The starting design was an antibody Fv modelled against a bacterial hotdog fold thioesterase, where it sat mainly across a set of strands and their connecting loops. Every structure and change in binding described here came from computation, not measurement.

Target sequence: MIWFHKSVQVNDIQPLGKNTIGELIGLEFTEIGPDFLKGRMPVDHRTHQPYGLLHGGASCVLAETLGSVASALVIDQSKFICVGLEINANHIRGVREGFVTGTATPIHIGASTHVWDIRIQDERDKLVCISRLTVAILPKK

Starting design: VH: QVQLVQSGAEVKKPGASVKVSCKAFGYTFTDYTIHWVRQAPGQGLEWVGWIYPISGSTNYAQKFQGRVTMTRDTSISTAYMELSRLRSDDTAVYYCARARTSTGALDIWGQGTMVTVSS VL: DIQMTQSPSSVSASVGDRVTIACRASESVKDFLNWYQQRPGKAPQLLIYAANRLESGVPSRFSGSGSGTDFTLTINSLQPEDFATYYCQQQRNMFITFGGGTKLEIK

Modelled complex:
């Protein structure tokens, strides 16, 4: 298990979405595994682009949120903070309705950087977006 | 075409171990969590645990902690469940099932493997 | 662990009847609730996911409803092939639990 607190449950992290862009688009965390974090968001007017497909930027919000929260769960937050450095994404498949689910898994958990792989899939688990997020780990002041 | 094929029926004595295999066909094995679910004769479904094939990470039901080990071989797209210190109430059909990533729903099931524990 | 309670444990009904099966969680599972059908001697099959979404190929006479702790599977106009055992299953957390099952028998 990669988390700083070994007993963490998905309900413990839902409050992190209050008063954020995640709340506005209906993003919610769905599962915490031993070495992964999942969340989903709806595909509707909140996340649509002008042609009625899931906005690629909304996928980036989901990917950024999952990787950043995963990093926060890994570190000792009494001593460190984490900050997003770089995100990239390839948008593979359009989605018009339903929801998409992202799964963040670690590529690298270092002392000063984390690298997360985020795969986003539709309700049939077809790949919608593949993303990488680099997170800097900084001392808390 | 998408299917899970399990190893054949096993008869074991109390105290022994059993290892059941589950081979995946027609999809990318490492993309999906594999669950193990058992069903004693005339009884309901009971979740044993899951394995995430890409990392090998596992999660076991409390009842099976210390007796179950789930492994996989990604080169042959096969998951394994080993249950040790068998007792008569472990007699059941053991299913493997693929979990849909988006919903956690078990959308593809193996045919089941009967494990009989008797003296 | 989240406990799942199904009721009734069995029900007798005739072809054409409407049947409702209940599932209750010991704590909220939101919509992370799935339903399965198991015919005698067969592996379970996914019927409904995310509380109310029909799996591909499932007839429209099946419907799911509910959220949080209370969920219902409804079968309208029963057919001969619907006589089976039905299970609910939660997957909200790392741990999965099934309901005890509801056996639907022909009257």
């Amino acid at each position: 298990m990669i988390w700083f607190h070994k007993s963490v449950q998905v309900n413990d992290i839902q409050p992190l979405g209050k008063n954020t862009i995640g709340e506005l688009i209906g993003l919610e965390f769905t599962e915490i595994g031993p070495d992964f974090l999942k969340g989903r968001m709806p595909v509707d007017h909140r996340t649509h682009q002008p042609y009625g497909l899931l906005h690629g930027g909304a996928s980036c919000v989901l990917a950024e949120t999952l990787g950043s929260v995963a990093s926060a769960l890994v570190i000792d937050q009494s001593k460190f903070i984490c900050v997003g450095l770089e995100i990239n994404a390839n948008h593979i498949r359009g989605v018009r309705e339903g929801f998409v689910t992202g799964t963040a898994t670690p590529i690298h958990i270092g002392a000063s950087t984390h690298v997360w792989d985020i795969r986003i899939q539709d309700e049939r688990d077809k790949l919608v977006c593949i993303s990488r997020l680099t997170v800097a780990i900084l001392p808390k002041k | 075409q998408v299917q899970l094929v399990q190893s054949g029926a096993e008869v074991k004595k109390p105290g022994a171990s059993v290892k059941v295999s589950c081979k995946a066909f027609g999809y990318t094995f490492t993309d999906y969590t594999i669950h193990w679910v058992r069903q004693a004769p005339g009884q309901g479904l009971e979740w044993v645990g899951w394995i995430y094939p890409i990392s090998g990470s596992t999660n076991y039901a409390q009842k099976f902690q210390g007796r179950v080990t789930m492994t996989r071989d990604t080169s042959i797209s096969t998951a394994y469940m080993e249950l040790s210190r068998l007792r008569s109430d472990d007699t059941a059909v053991y299913y493997c099932a693929r979990a849909r990533t988006s919903t956690g729903a078990l959308d593809i099931w193996g045919q089941g493997t009967m494990v009989t524990v008797s003296s | 662990d989240i406990q799942m309670t199904q009721s009734p444990s069995s029900v007798s009904a005739s072809v054409g009847d409407r049947v409702t099966i209940a599932c209750r969680a010991s704590e909220s599972v939101k919509d992370f609730l799935n339903w399965y059908q198991q015919r005698p001697g067969k592996a379970p099959q996914l019927l409904i996911y995310a509380a109310n979404r029909l799996e591909s190929g499932v007839p429209s006479r099946f419907s799911g409803s509910g959220s949080g702790t209370d969920f219902t599977l409804t079968i309208n106009s029963l057919q001969p092939e619907d006589f089976a055992t039905y299970y609910c299953q939660q997957q909200r957390n790392m741990f999965i639990t099934f309901g005890g099952g509801t056996k639907l028998e022909i009257k």

Binder residues carry the prefix H: (heavy chain) or L: (light chain), unprefixed residues belong to the target, and numbering is sequential along each chain. CDR-H2 covered the target loop containing Pro34, Asp35 and Phe36, while CDR-H3 lay against the largely acidic loop from Asp122 to Asp125. CDR-L1 met Glu28, Thr30 and Arg40, CDR-L2 paired with Glu123 and Arg124, and CDR-L3 reached Asn11 and Ile32. This design was the initial parent, the best so far against which each candidate was compared.

The first candidate had lysine in place of H:Ser102, and its complex with the target was predicted to be far less tight than the parent's. In CDR-H3, the serine had hydrogen-bonded to Asp125 and the backbones of Asp122 and Glu123, while its own backbone bonded to target Thr101 and Asp125. The variant could not be placed reliably. Despite the acidic surroundings, lysine probably could not reproduce these short-range bonds.

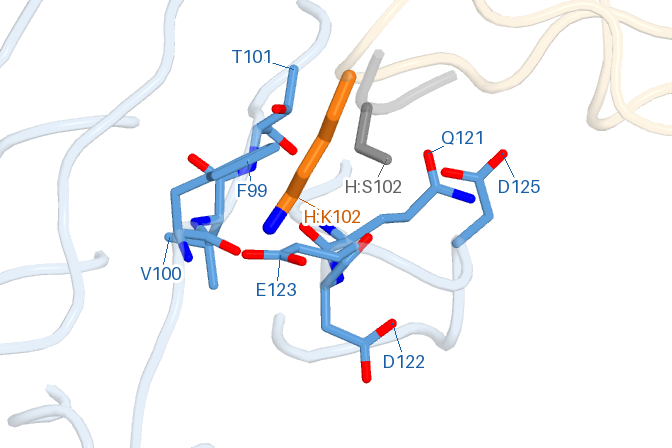
Lysine (orange) in place of H:Ser102 (gray), overlaid on the parent's pose, with target residues including Asp122, Glu123 and Asp125 in blue. The close-ups each come from a single predicted structure, whose polar contacts are dashed; the text goes by what most predictions agree on, which may be fewer bonds.

Arginine in place of H:Ser102, assessed against the target, gave a large loss in predicted affinity. No dependable pose emerged. As with lysine, a complementary charge apparently did not make up for the serine's hydrogen bonds.

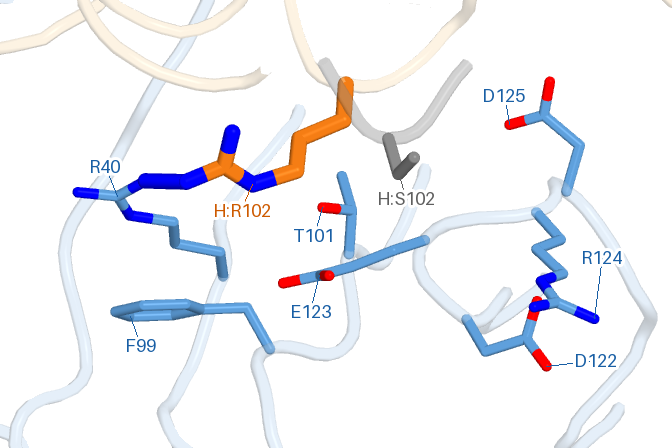
Arginine in place of H:Ser102, with target Asp122, Glu123, Arg124 and Asp125.

The next candidate combined aspartate in place of H:Tyr52 with histidine in place of L:Arg92. According to the prediction, it bound far worse than the parent. The CDR-H2 tyrosine had rested against Phe36 and Thr105, and the CDR-L3 arginine had hydrogen-bonded to Asn11. The new arrangement was uncertain, and neither substitution could be blamed alone.

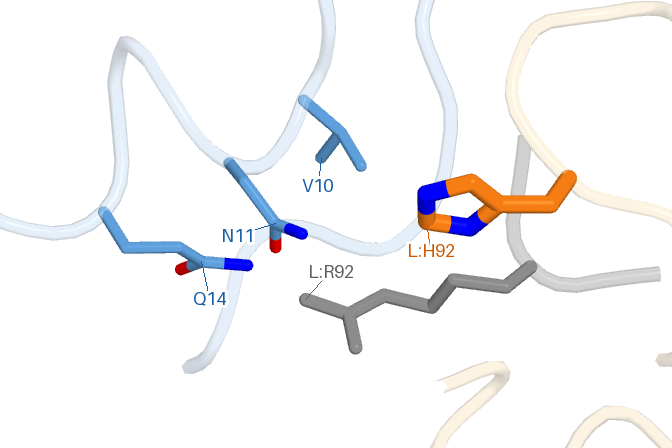
Histidine in place of L:Arg92, with target Val10, Asn11 and Gln14.

With threonine in place of H:Ser102, the modelled association seemed to deteriorate. Threonine retained a hydroxyl, but its added methyl may have disturbed the geometry of the bonds to the acidic loop. There was no trustworthy pose in which to check this.

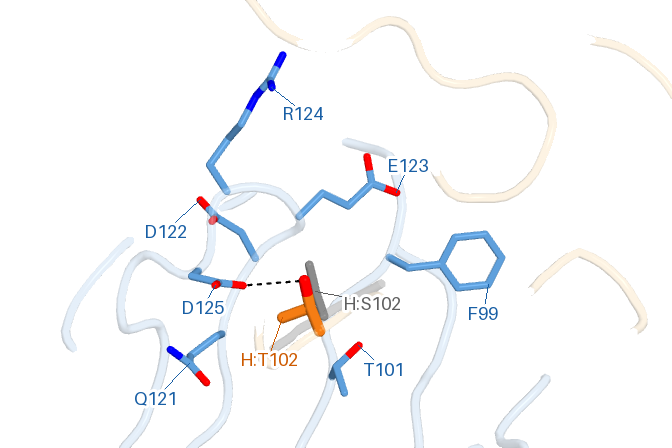
Threonine in place of H:Ser102, with target Gln121, Asp122, Glu123 and Asp125.

The complex with phenylalanine in place of H:Ser102 was computed to be about as tight as the parent's. The serine's hydrogen bonds were gone, and the ring lay against Phe99 and Glu123. Neighbouring H:Thr101 exchanged its backbone bond to Lys38 for packing against Lys38 and target Thr101, plus a hydrogen bond to Gln121. These contacts plausibly offset the loss, so size alone could not explain the other results here. The parent was retained.

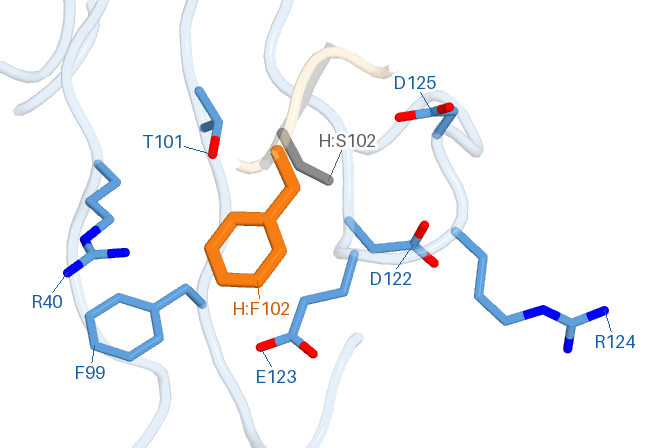
Phenylalanine in place of H:Ser102, with target Phe99, Thr101 and Glu123.

Aspartate in place of H:Ser102 brought a large drop in computed affinity. Its placement was unresolved, though repulsion from Asp122, Glu123 and Asp125 was a likely contributor. Charges of both signs had now fared worse here than neutral replacements.

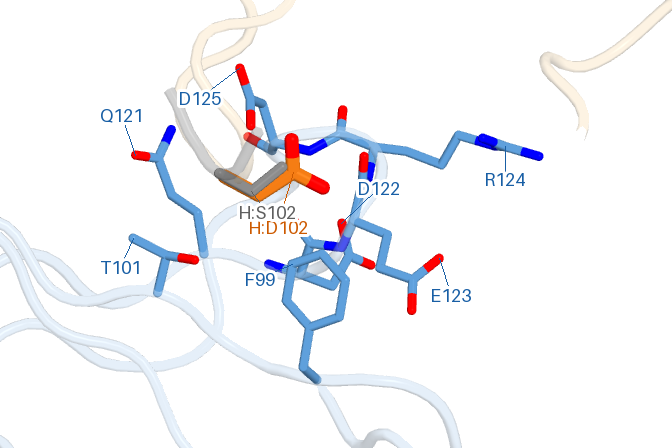
Aspartate in place of H:Ser102, overlaid on the parent's pose, with target Asp122, Glu123 and Asp125.

The prediction had the candidate with leucine in place of L:Phe32 binding worse than the parent. This CDR-L1 ring had packed against Thr30 and Arg40. The variant lacked a reliable pose, but a flat aromatic face may suit arginine's planar guanidinium better than a branched aliphatic chain does.

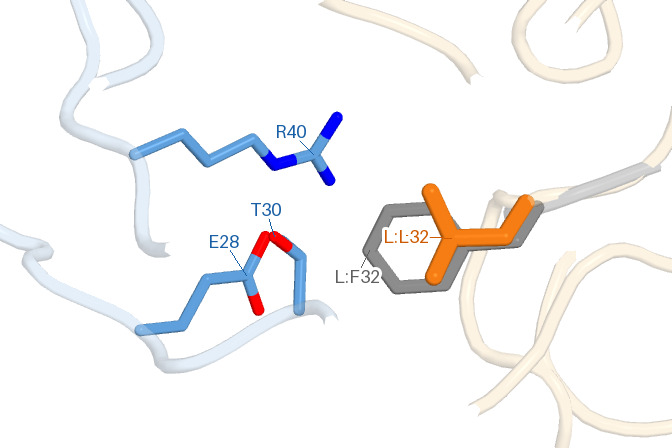
Leucine in place of L:Phe32, with target Glu28, Thr30 and Arg40.

With asparagine in place of L:Asp31, the predicted association appeared to weaken sharply. The CDR-L1 aspartate had formed a salt bridge with Arg40 while lying near the like-charged Glu28. The new contacts could not be established. Since asparagine is similar in shape but neutral, the salt bridge presumably mattered more than any relief from repulsion.

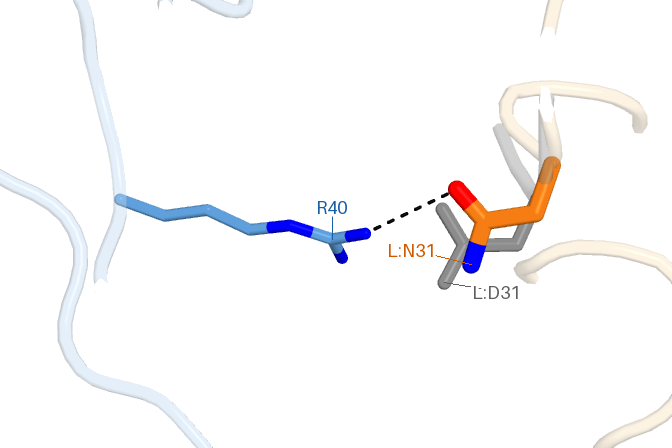
Asparagine in place of L:Asp31, with target Arg40.

Phenylalanine in place of H:Thr103 gave a complex expected to be less tight than the parent's. The threonine had leaned on Phe99 from CDR-H3. No convincing pose was found with the larger ring, which may have been hard to accommodate there.

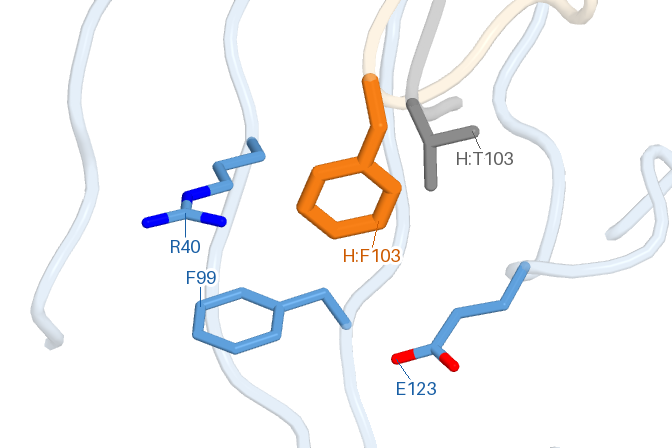
Phenylalanine in place of H:Thr103, with target Arg40, Phe99 and Glu123.

Arginine in place of H:Thr33, evaluated against the target, gave a large gain in predicted affinity. The CDR-H1 threonine had made no consistent contact, whereas arginine reached Glu31 to form a salt bridge and packed against Phe36. These additions apparently outweighed its closeness to the positive Lys38. This candidate became the parent.

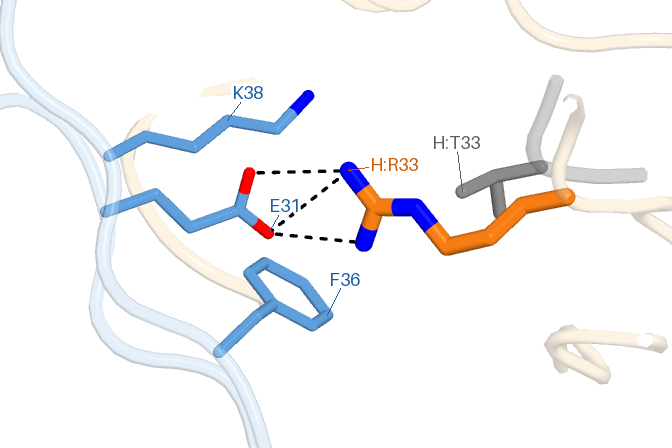
Arginine in place of H:Thr33, with target Glu31, Phe36 and Lys38.

According to the prediction, the candidate with arginine in place of H:Tyr52 bound better than its parent. Arginine preserved the tyrosine's packing against Phe36 and added a salt bridge to Asp35, the likely source of the gain. Elsewhere, L:Met94 acquired a backbone hydrogen bond to Glu31, while contacts lapsed between H:Ser57 and Pro34, H:Ser102 and target Thr101, and H:Thr103 and Phe99. Both new arginines were carried forward.

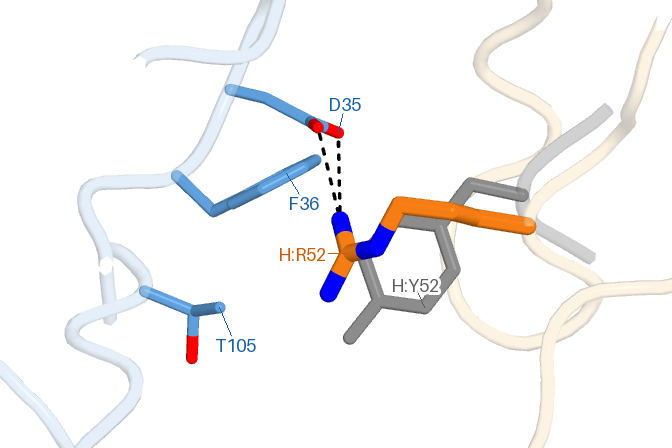
Arginine in place of H:Tyr52, with target Asp35, Phe36 and Thr105.

With tyrosine in place of both H:Thr101 and L:Arg53, the modelled association seemed to deteriorate greatly. The CDR-H3 threonine had touched Gln121 and made backbone hydrogen bonds to Lys38 and Asp125, and the CDR-L2 arginine had formed a salt bridge with Glu123. The variant had no well-defined pose. Crowding of CDR-H3, loss of the charge pair, or both could have been responsible.

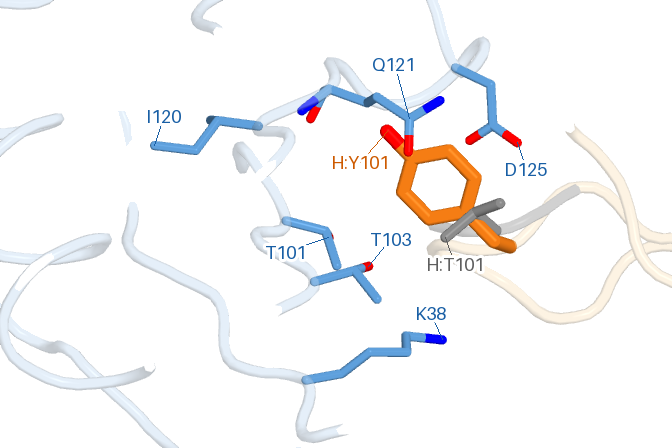
Tyrosine in place of H:Thr101, overlaid on the parent's pose, with target Lys38, Gln121 and Asp125.

Asparagine in place of H:Ser55, together with histidine in place of L:Asn93, produced a complex predicted to be far less tight than the parent's. In CDR-H2, asparagine kept the serine's hydrogen bond to Asp35. In CDR-L3, packing against Val10 gave way to glancing contact with Val10 and Asn11, and adjacent L:Met94 lost its backbone bond and packing with Glu31. This pointed toward the light-chain substitution, although it was not tested alone.

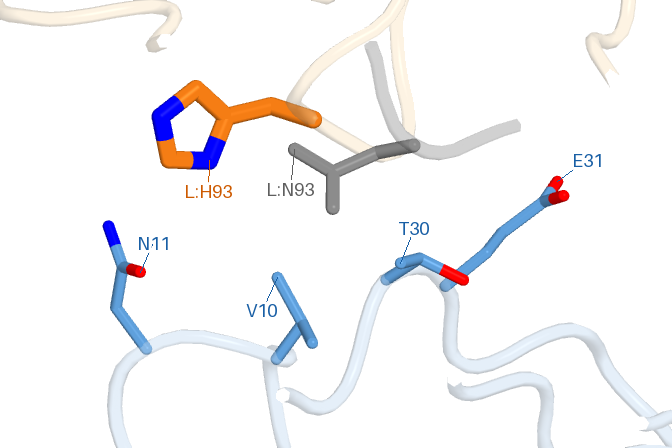
Histidine in place of L:Asn93, with target Val10, Asn11, Thr30 and Glu31.

The candidate with glutamate in place of L:Ser56 and glycine in place of L:Met94 showed a gain in computed affinity. The CDR-L2 serine had only grazed Arg124, and glutamate made no lasting contact. In CDR-L3, methionine had packed against Glu31 and Gly33 and made a backbone bond to Glu31, which glycine merely brushed. Meanwhile, H:Ser57 regained its contact with Pro34, and L:Lys30 packed against Glu28. These contacts did not clearly explain the gain, and neither substitution could be credited separately. Both were kept.

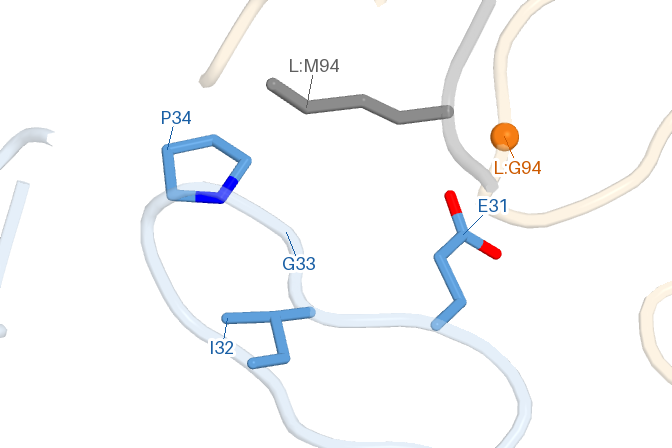
Glycine in place of L:Met94, with target Glu31, Ile32, Gly33 and Pro34.

The best design overall carried H:Arg33, H:Arg52, L:Glu56 and L:Gly94. It was predicted to bind far better than the starting design, and its interface was modelled with confidence.

Final design: VH: QVQLVQSGAEVKKPGASVKVSCKAFGYTFTDYRIHWVRQAPGQGLEWVGWIRPISGSTNYAQKFQGRVTMTRDTSISTAYMELSRLRSDDTAVYYCARARTSTGALDIWGQGTMVTVSS VL: DIQMTQSPSSVSASVGDRVTIACRASESVKDFLNWYQQRPGKAPQLLIYAANRLEEGVPSRFSGSGSGTDFTLTINSLQPEDFATYYCQQQRNGFITFGGGTKLEIK

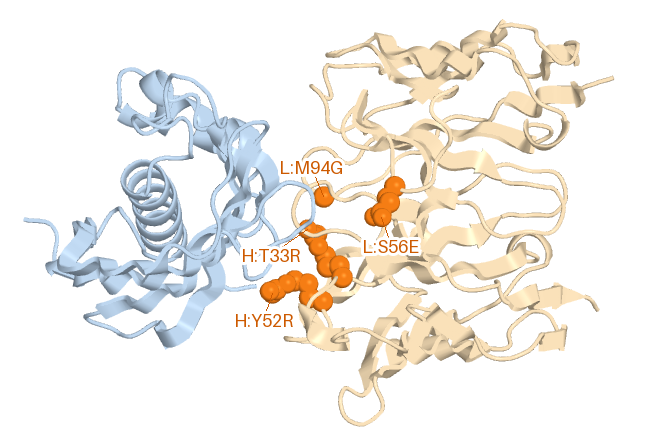
The whole final complex, with the target in pale blue, the binder in pale orange and the side chains that differ from the start as orange spheres.

Taken together, the predictions favored a binder that paired charges with specific partners on this target. Long, positive side chains at H:33 and H:52 reached Glu31 and Asp35 beside Phe36. Target Arg40 was better served by aspartate than asparagine at L:31, and by an aromatic ring than leucine at L:32. At H:102, serine fitted the acidic loop through hydrogen bonds, and only phenylalanine matched it among the replacements tried. Evidence from paired substitutions was less direct, but supported keeping H:Thr101, L:Arg53, H:Ser55 and L:Asn93, and taking L:Glu56 with L:Gly94. The predictions argued against charge of either sign or threonine at H:102, a bulky ring at H:103, and neutralizing the aspartate that faced Arg40.